Researcher: The target is the bacterial transcriptional regulator MraZ: MFRGATPITLDGKARLAIPTKLRDLLMQRCGGHLVLTLDLAGCLLLYPFPEWEPIERKLNALPSFNPISRQMQRLLVGNATDLEMDGSGRILLPALLRERASLDREVILVGQGNRFEVWSAAGWQTQCDSAADLPAQLNEALTKGEIPDELKGFSL

The starting minibinder is: SKLERLLPDLREFFDVFALILTSEEDARRYEEIVVEMFAKAYGLEDKKEEIRKQFREYIREHFANQ

This is the structural model for those sequences.
Amino acid sequence: MFRGATPITLDGKARLAIPTKLRDLLMQRCGGHLVLTLDLAGCLLLYPFPEWEPIERKLNALPSFNPISRQMQRLLVGNATDLEMDGSGRILLPALLRERASLDREVILVGQGNRFEVWSAAGWQTQCDSAADLPAQLNEALTKGEIPDELKGFSL
Amino acid sequence: SKLERLLPDLREFFDVFALILTSEEDARRYEEIVVEMFAKAYGLEDKKEEIRKQFREYIREHFANQ
């Protein structure tokens, strides 16, 4: 499975160069066919097509009368864009998705499980900083005399 | 209660988020979004803490079966 965070500078055409060590693996797994969509948390999700296809199938099978299922279908399937890795190992990030994820030229490609995440450098820094704030959040809750439920089972 | 009648819908909604979750620790970034979306969609804003507890238990069980 994928792991690690790699800073990448997009080129003038907004192409992301896939790290060389991943190119052969992606050609083997998906022939360079990837799917890019929007995440709820403000990054982009980048899947090899075989990893995305069963997810999309399950999303499309959700009951249409459930309003939350429709919202998730619009977010994840409605923003899904097929990408092809070119002969130089690059993918073109569509302008609409770059805007919605607040991407600039400096991005972080994060491997996670069966997919990648594409973050702005600032957005990724915020994610790393928020993880470091957990002890402060615990201290604040203890000062107020209220322990959030997510911390009650924690041994610190 | 209204939430008790909607527990199957809540479970189905959690199953959707499970499709894109990679770890129990990663699920935390979705927790508030999930709680807000369900509470707003079904008029259960006074039950958010109960929904949050259901989400945490779901996530714990989901990744325990990995």
């Amino acid at each position: 499975m994928f792991r690690g965070a790699t800073p990448i500078t997009l080129d003038g055409k907004a192409r992301l160069a896939i790290p060389t060590k991943l190119r052969d693996l992606l050609m083997q797994r998906c022939g360079g066919h990837l799917v890019l969509t929007l995440d709820l948390a403000g990054c982009l999700l980048l899947y090899p097509f075989p990893e995305w296809e069963p997810i999309e199938r399950k999303l499309n099978a959700l009951p249409s009368f459930n309003p939350i299922s429709r919202q998730m279908q619009r977010l994840l399937v409605g923003n899904a864009t097929d990408l092809e890795m070119d002969g130089s190992g690059r993918i073109l990030l569509p302008a609409l998705l770059r805007e919605r994820a607040s991407l600039d030229r400096e991005v972080i490609l994060v491997g996670q499980g069966n997919r990648f995440e594409v973050w702005s450098a600032a957005g990724w820094q915020t994610q790393c900083d928020s993880a470091a704030d957990l002890p402060a959040q615990l201290n604040e809750a203890l000062t107020k005399g209220e322990i959030p439920d997510e911390l009650k089972g924690f041994s610190l | 209660s209204k939430l008790e009648r909607l527990l199957p819908d809540l479970r189905e909604f959690f199953d959707v988020f499970a499709l894109i979750l990679t770890s129990e620790e990663d699920a935390r970034r979705y927790e508030e979004i999930v709680v807000e979306m369900f509470a707003k969609a079904y008029g259960l804003e006074d039950k958010k803490e109960e929904i949050r507890k259901q989400f945490r238990e779901y996530i714990r069980e989901h990744f325990a079966n990995q």

All structures and binding effects here are computed predictions, not laboratory measurements.

What happens with asparagine in place of Arg56, in the binder's third helix?

Modeller: Predicted binding is essentially unchanged, so the starting design remains the parent, the best design so far. Arg56 rests against the target's Glu150, while asparagine finds no lasting partner. That contact appears dispensable.

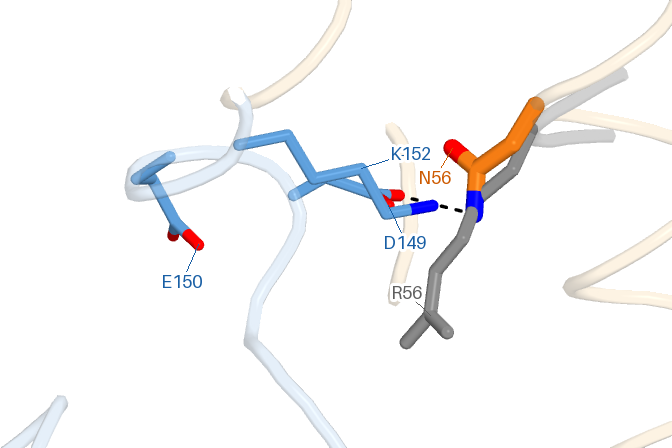
Asparagine in place of Arg56 near the target's Asp149, Glu150 and Lys152, with the old side chain gray, the new one orange and target residues blue. Here and below, any dashes link polar atoms that lie close in one sampled model; the text goes by what most predictions agree on, which may be fewer bonds.

Researcher: What about leucine in place of Glu12 and valine in place of Leu19, both in the first helix?

Modeller: The pair ranks lower and is dropped. Glu12 only grazes the target's loop at Leu62, Pro63 and Asn66; leucine lies against Pro63 but cannot hydrogen-bond through its side chain. The shorter valine keeps Leu19's contact with the target's Lys58 but trades Leu59 for Ile55. Either replacement could be responsible.

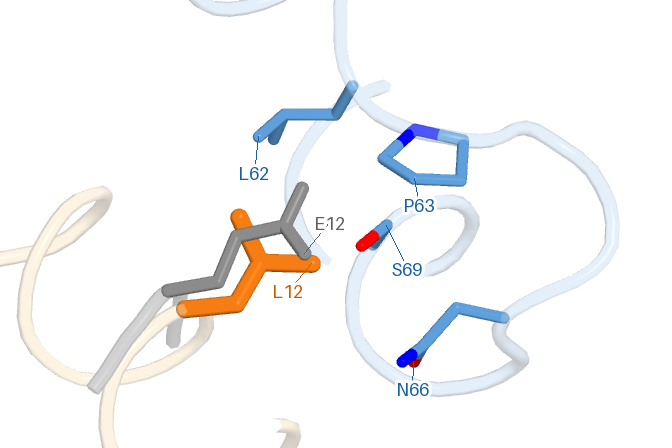
Leucine in place of Glu12, with the target's Leu62, Pro63, Asn66 and Ser69.

Researcher: And asparagine in place of Asp26, in the second helix?

Modeller: Predicted binding is stronger, and this becomes the parent. Asp26 sits near the target's Glu117, another negative charge. Asparagine is similar in size but neutral, and only brushes Gln112, Arg115 and Glu117, so relief of repulsion is the likely benefit. The binder's Thr22 also gains contact with the target's Gly113.

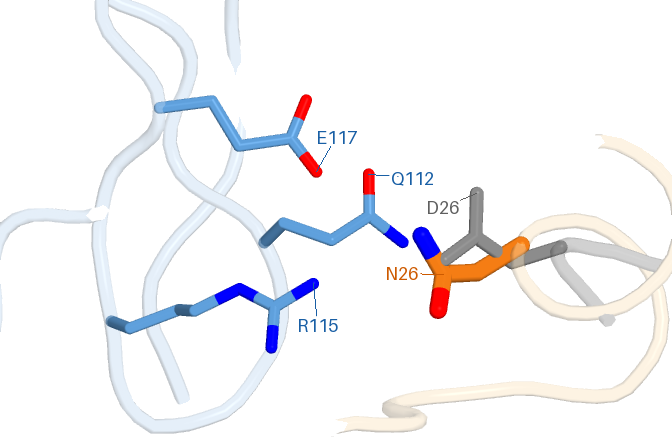
Asparagine in place of Asp26, with the target's Gln112, Arg115 and Glu117.

Researcher: How does it fare with phenylalanine in place of Leu19, phenylalanine in place of Tyr30 and lysine in place of Ala41?

Modeller: It ranks far lower, and the parent stays. No reliable binding arrangement emerges, so only the old contacts can guide us. Leu19 lies against the target's Lys58 and Leu59, and the binder's Ala41 against Ile68. Tyr30 hydrogen-bonds to the target's Asp39, which phenylalanine, lacking the hydroxyl, cannot do. That loss may matter, but so may the added bulk or charge elsewhere.

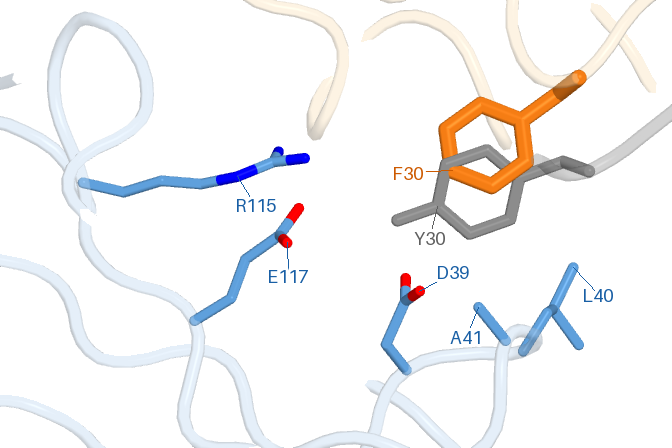
Phenylalanine in place of Tyr30, with target residues including Asp39, Leu40 and Ala41.

Researcher: What do arginine in place of Glu12 and asparagine in place of Phe17 do to the first helix?

Modeller: Predicted binding is much weaker, again without a trustworthy placement, and neither is kept. Phe17 contacts the target's hydrophobic Leu40 and Met72, which plausibly suit a small polar amide poorly. Arginine also reverses a charge beside the target's Asn66. The two effects cannot be separated.

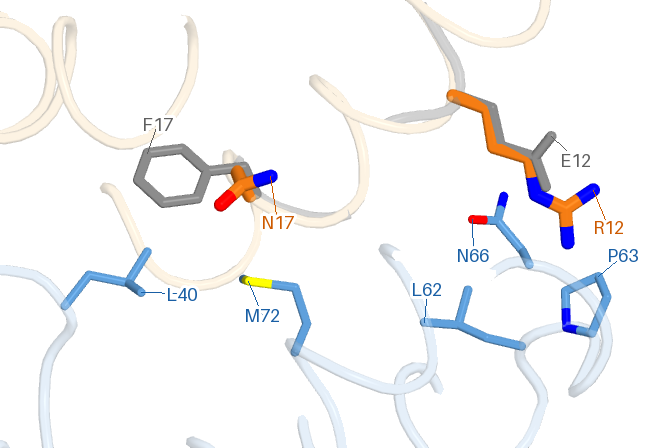
Arginine in place of Glu12 and asparagine in place of Phe17, overlaid on the parent's pose near the target's Leu40, Asn66 and Met72.

Researcher: Suppose the binder has isoleucine in place of Val16 and glutamate in place of Ala41?

Modeller: Together they are predicted to be helpful, and both enter the parent. The larger isoleucine keeps valine's contacts with the target's Leu62 and Met72 and also reaches Ser69. Glutamate still touches the target's Ile68 and adds a hydrogen bond to Gln71. Meanwhile, the binder's Asn26 takes over from Thr22 in bonding to the target's Gln112. Fuller packing or the new bonds could explain the gain.

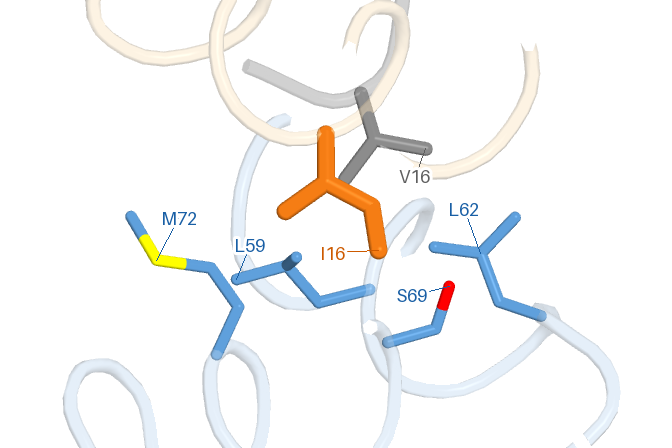
Isoleucine in place of Val16, with the target's Leu59, Leu62, Ser69 and Met72.

Researcher: And leucine in place of Phe17?

Modeller: Predicted binding improves, making this the new parent. Leucine only skims the target's Leu40 and Met72, where the ring made firm contact, and the binder's Asn26 loses its bond to Gln112. However, the binder's Phe13 gains contact with the target's Met72. Perhaps a smaller hydrophobic residue lets its neighbour settle, though the contacts leave this uncertain.

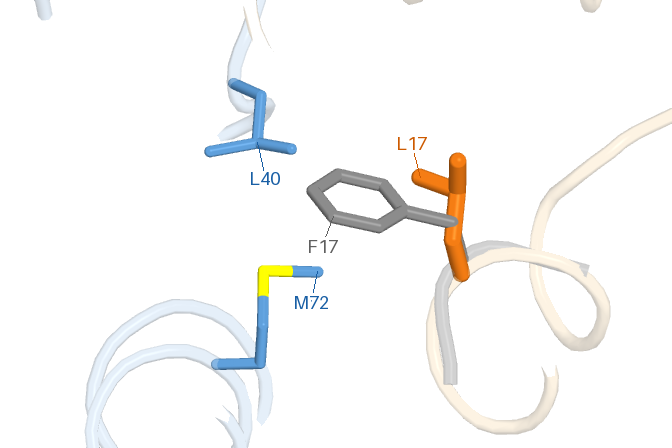
Leucine in place of Phe17, with the target's Leu40 and Met72.

Researcher: What about lysine in place of Leu19?

Modeller: That is predicted to be very harmful, and leucine stays. Leucine covers the target's Ile55, Lys58 and Leu59. Lysine touches only Lys58, bringing positive charges together. Repulsion and lost packing probably both contribute.

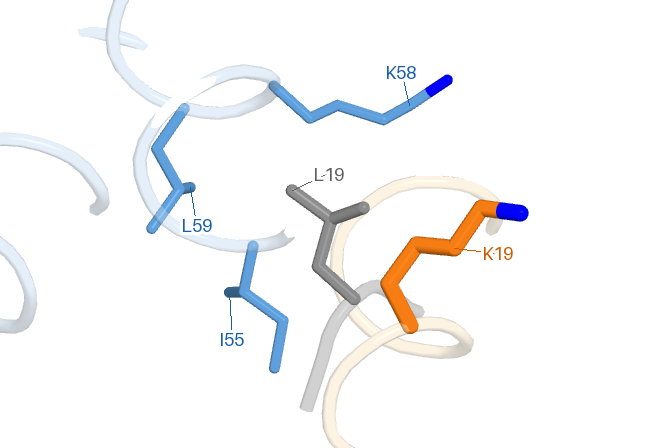
Lysine in place of Leu19, with the target's Ile55, Lys58 and Leu59.

Researcher: How about tyrosine in place of Phe13 and tryptophan in place of Glu41?

Modeller: This step ranks lower and is set aside. Tyrosine still meets the target's Ile68 and Met72, and tryptophan, like glutamate, meets Pro67 and Ile68. The partners are the same, so the contacts don't explain the decline. A hydroxyl in hydrophobic surroundings and a bulky ring are both possible costs.

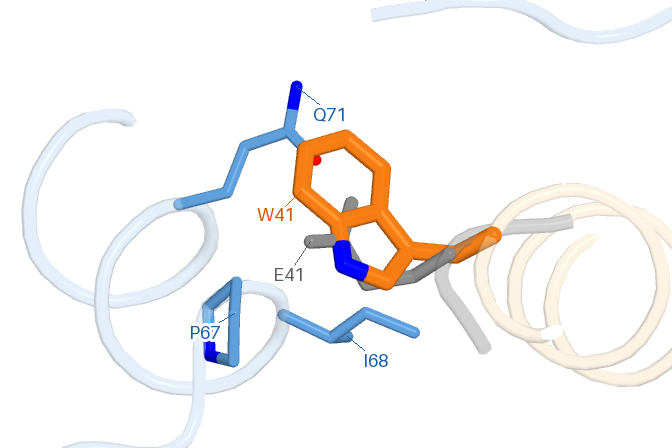
Tryptophan in place of Glu41, with the target's Pro67, Ile68 and Gln71.

Researcher: What follows from proline in place of Ile16 and tyrosine in place of Glu41?

Modeller: Predicted binding is reduced, so the parent stands. The binder shifts on the target: positions 16 and 13 both lose Met72, and its Met37 loses Leu40. Tyrosine leaves the target's Ile68 and hydrogen-bonds to the Phe65 backbone. New bonds to that loop apparently fail to compensate. Proline tends to distort helices, but its share of the effect is unknown.

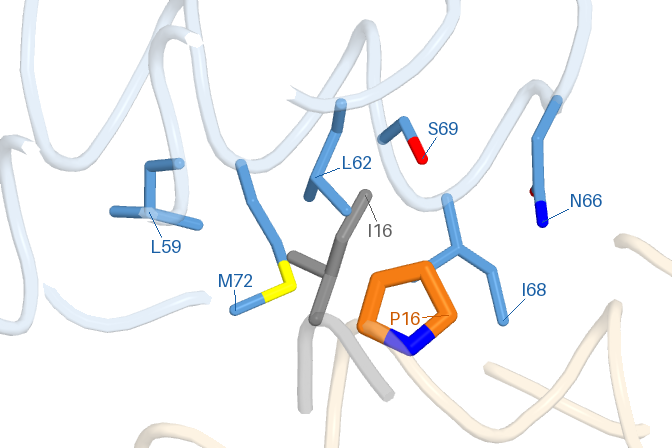
Proline in place of Ile16, with target residues including Leu62, Ile68, Ser69 and Met72.

Researcher: And glutamate in place of Arg5, early in the first helix?

Modeller: The ranking hardly moves, and the replacement is not kept. Neither side chain holds on to the target, which may be why the charge reversal is tolerated. Hydrogen bonds appear from the binder's Glu12 and Arg29 to the target's Asn66 and Gln127, respectively, without evident benefit.

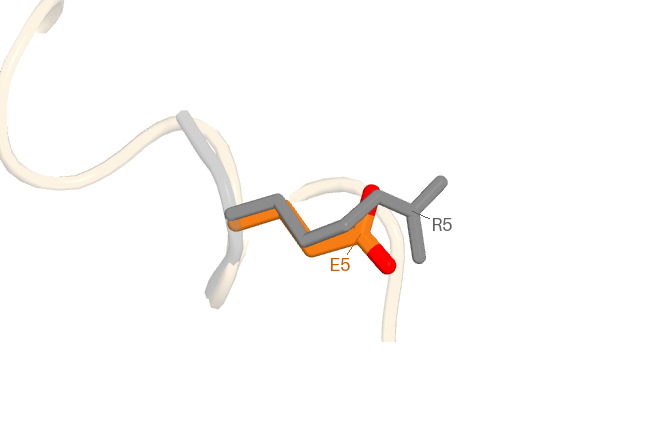
Glutamate in place of Arg5, with no target residue close enough to draw.

Researcher: What about proline in place of Glu24, at the start of the second helix?

Modeller: It is predicted to be harmless, but the parent stays. Neither residue engages the target, and a helix's first turn generally accommodates proline well. The binder's Arg29 picks up contact with the target's Trp119.

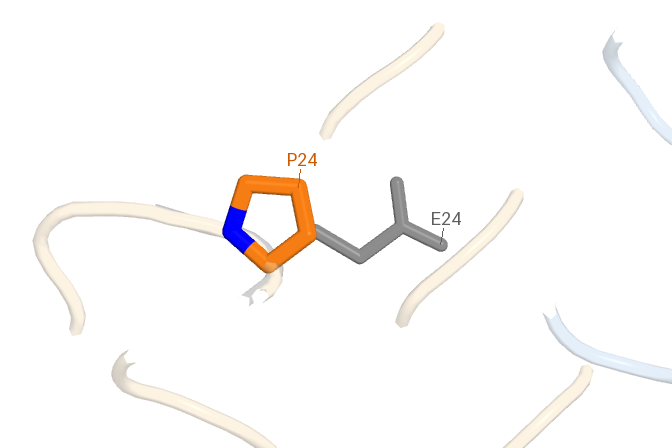
Proline in place of Glu24, with the old binder overlaid on the new pose and no target residue close enough to draw.

Researcher: Next door, alanine in place of Glu25?

Modeller: Predicted binding is about the same, so glutamate remains. Neither has a stable target contact, and this charge seems unnecessary.

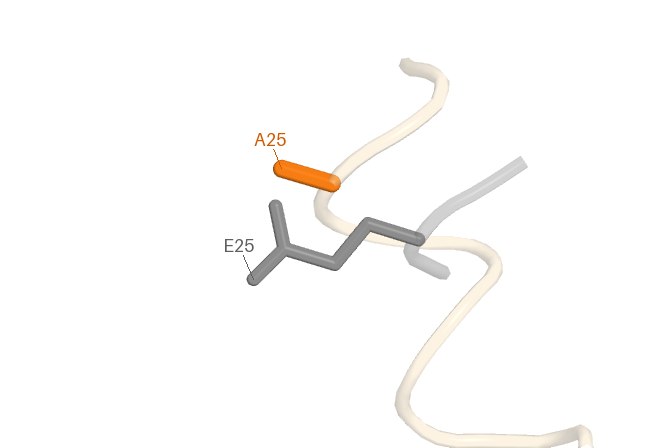
Alanine in place of Glu25, with no target residue close enough to draw.

Researcher: What does leucine in place of Phe13 do?

Modeller: It ranks level with the parent and is not adopted. Leucine preserves the contacts with the target's Ile68 and Met72, suggesting that hydrophobic coverage matters here more than an aromatic ring.

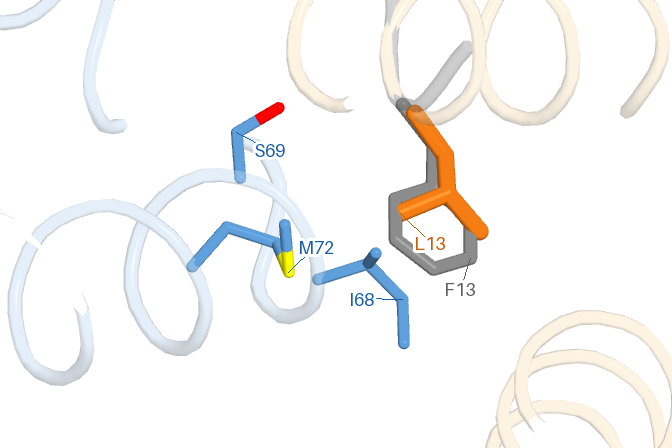
Leucine in place of Phe13, with the target's Ile68, Ser69 and Met72.

Researcher: And glutamine in place of Phe38, in the second helix?

Modeller: Predicted binding shows little change, and phenylalanine stays. The ring leans on the target's Ile68, which glutamine scarcely reaches. That contact may be minor, or offset by gains elsewhere, such as the binder's Ile16 meeting the target's Gln73.

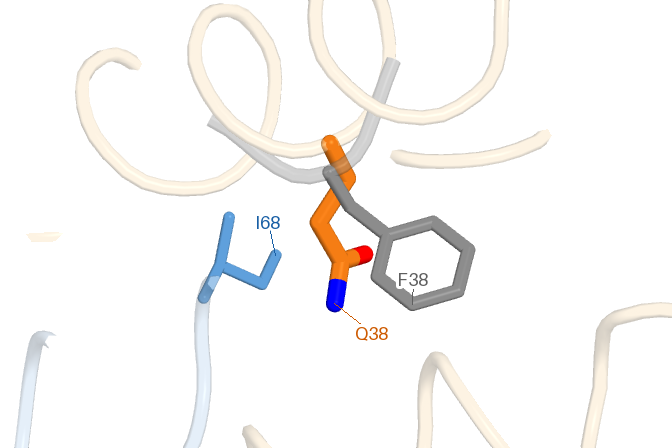
Glutamine in place of Phe38, with the target's Ile68.

Researcher: How about methionine in place of Ser23, in the loop between the first two helices?

Modeller: The predicted effect is neutral, so the parent is retained. Both residues merely brush the target's Gln112, and the longer chain seems to find nothing to fill. The binder's Ile20 gains contact with the target's Leu45, to no clear advantage.

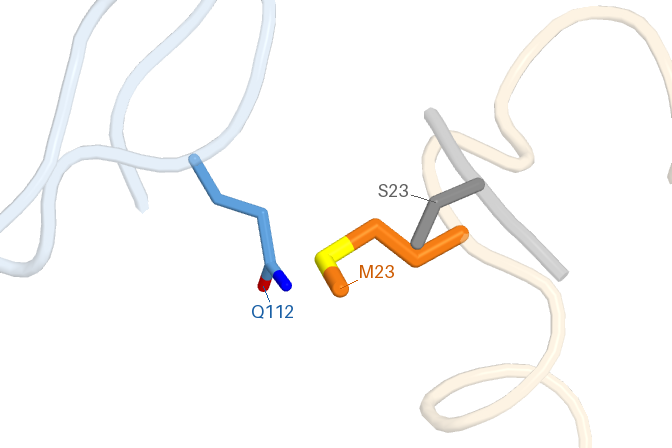
Methionine in place of Ser23, with the target's Gln112.

Researcher: What about phenylalanine in place of Tyr42, late in the second helix?

Modeller: This too is predicted to be harmless, and is not carried forward. Tyrosine's hydrogen bond to the target's Asn66 disappears, but the ring keeps Ile68 and adds Pro67. The binder's Glu12 now bonds to Asn66, possibly compensating.

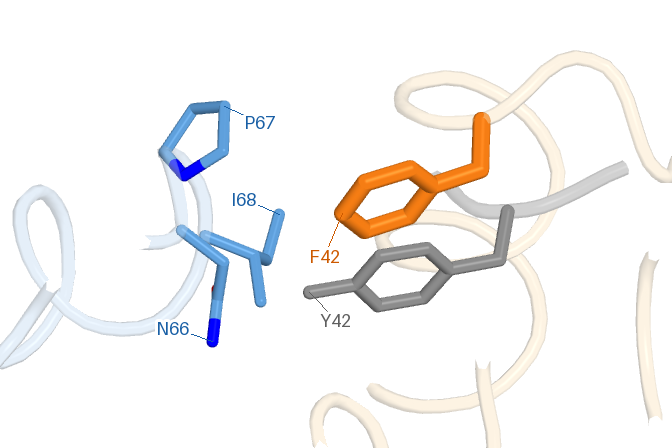
Phenylalanine in place of Tyr42, with the target's Asn66, Pro67 and Ile68.

Researcher: What happens with alanine in place of Leu6, proline in place of Glu24 and leucine in place of Tyr58, one in each helix?

Modeller: Predicted binding is stronger, and all three join the parent. None of these positions steadily touches the target, before or after. Yet the binder's Glu12 now nestles against the target's Pro63 and Ser64 and hydrogen-bonds to the Phe65 backbone, while its Tyr42 releases Asn66. The effect is presumably indirect, perhaps through how the helices sit together. Proline alone was neutral, so the gain seems to need at least one of the others.

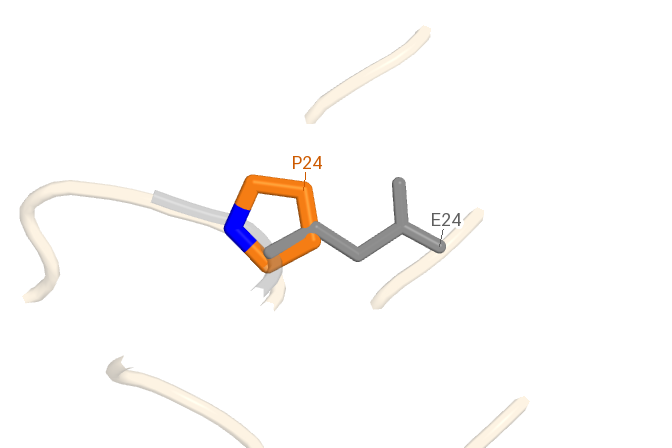
Proline in place of Glu24, with no target residue close enough to draw.

Researcher: And glutamine in place of Leu19 with asparagine in place of Arg29?

Modeller: The pair ranks about the same, leaving the parent in place. Glutamine keeps leucine's contacts with the target's Lys58, Leu59 and Leu62, so an uncharged polar chain can apparently serve here. Asparagine, only just reaching the target's Gln127, gives up arginine's salt bridge to Glu117 and contact with Ala41, but also escapes the like charge of Arg115. These effects may cancel.

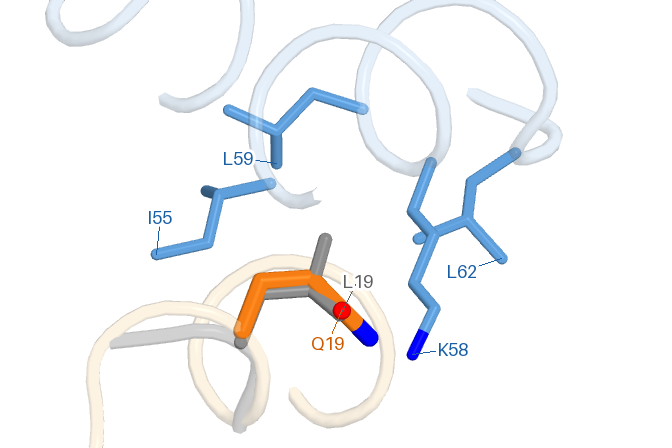
Glutamine in place of Leu19, with the target's Ile55, Lys58, Leu59 and Leu62.

Researcher: Which design is best overall?

Modeller: The current parent, which ranks far above the start and has a confidently predicted interface. It carries Ala6, Ile16, Leu17, Pro24, Asn26, Glu41 and Leu58: SKLERALPDLREFFDILALILTSPENARRYEEIVVEMFAKEYGLEDKKEEIRKQFRELIREHFANQ

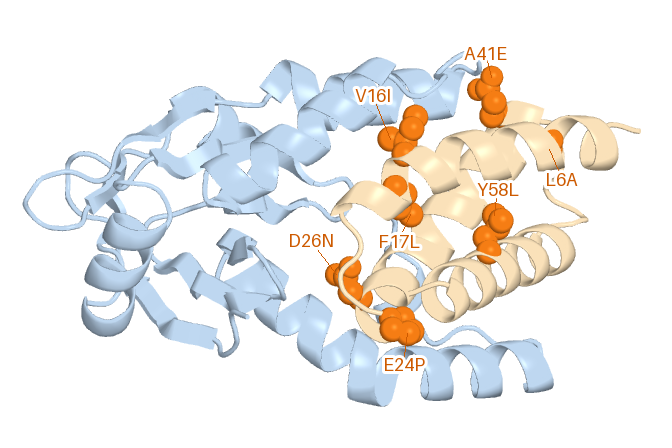
The final complex, with the target pale blue, the binder pale orange and side chains that differ from the start as orange spheres.

Researcher: What does this target want from a binder?

Modeller: The predictions favor a largely hydrophobic face across the first two helices. Binder positions 13, 16 and 20 cover the target's Ile68, Met72, Leu62, Leu45 and Leu76, while 33 and 37 cover Leu40. Phenylalanine or leucine serves at 13, and leucine is preferred to phenylalanine at 17. Position 19 suits leucine, or apparently glutamine, but should avoid positive charge beside the target's Lys58.

Polar contacts border this face in the best model: the binder's Glu12 bonds to the target's Phe65, Asn66 and Ser69, its Thr22 to Gln112, and its Tyr30 to Asp39. Position 26 favors neutral asparagine over aspartate near the target's Glu117. More tentatively, because they appear only in lower-ranking combinations, avoid proline at 16, asparagine at 17, lysine or large aromatics at 41, and the loss of Glu12 or Tyr30's hydroxyl.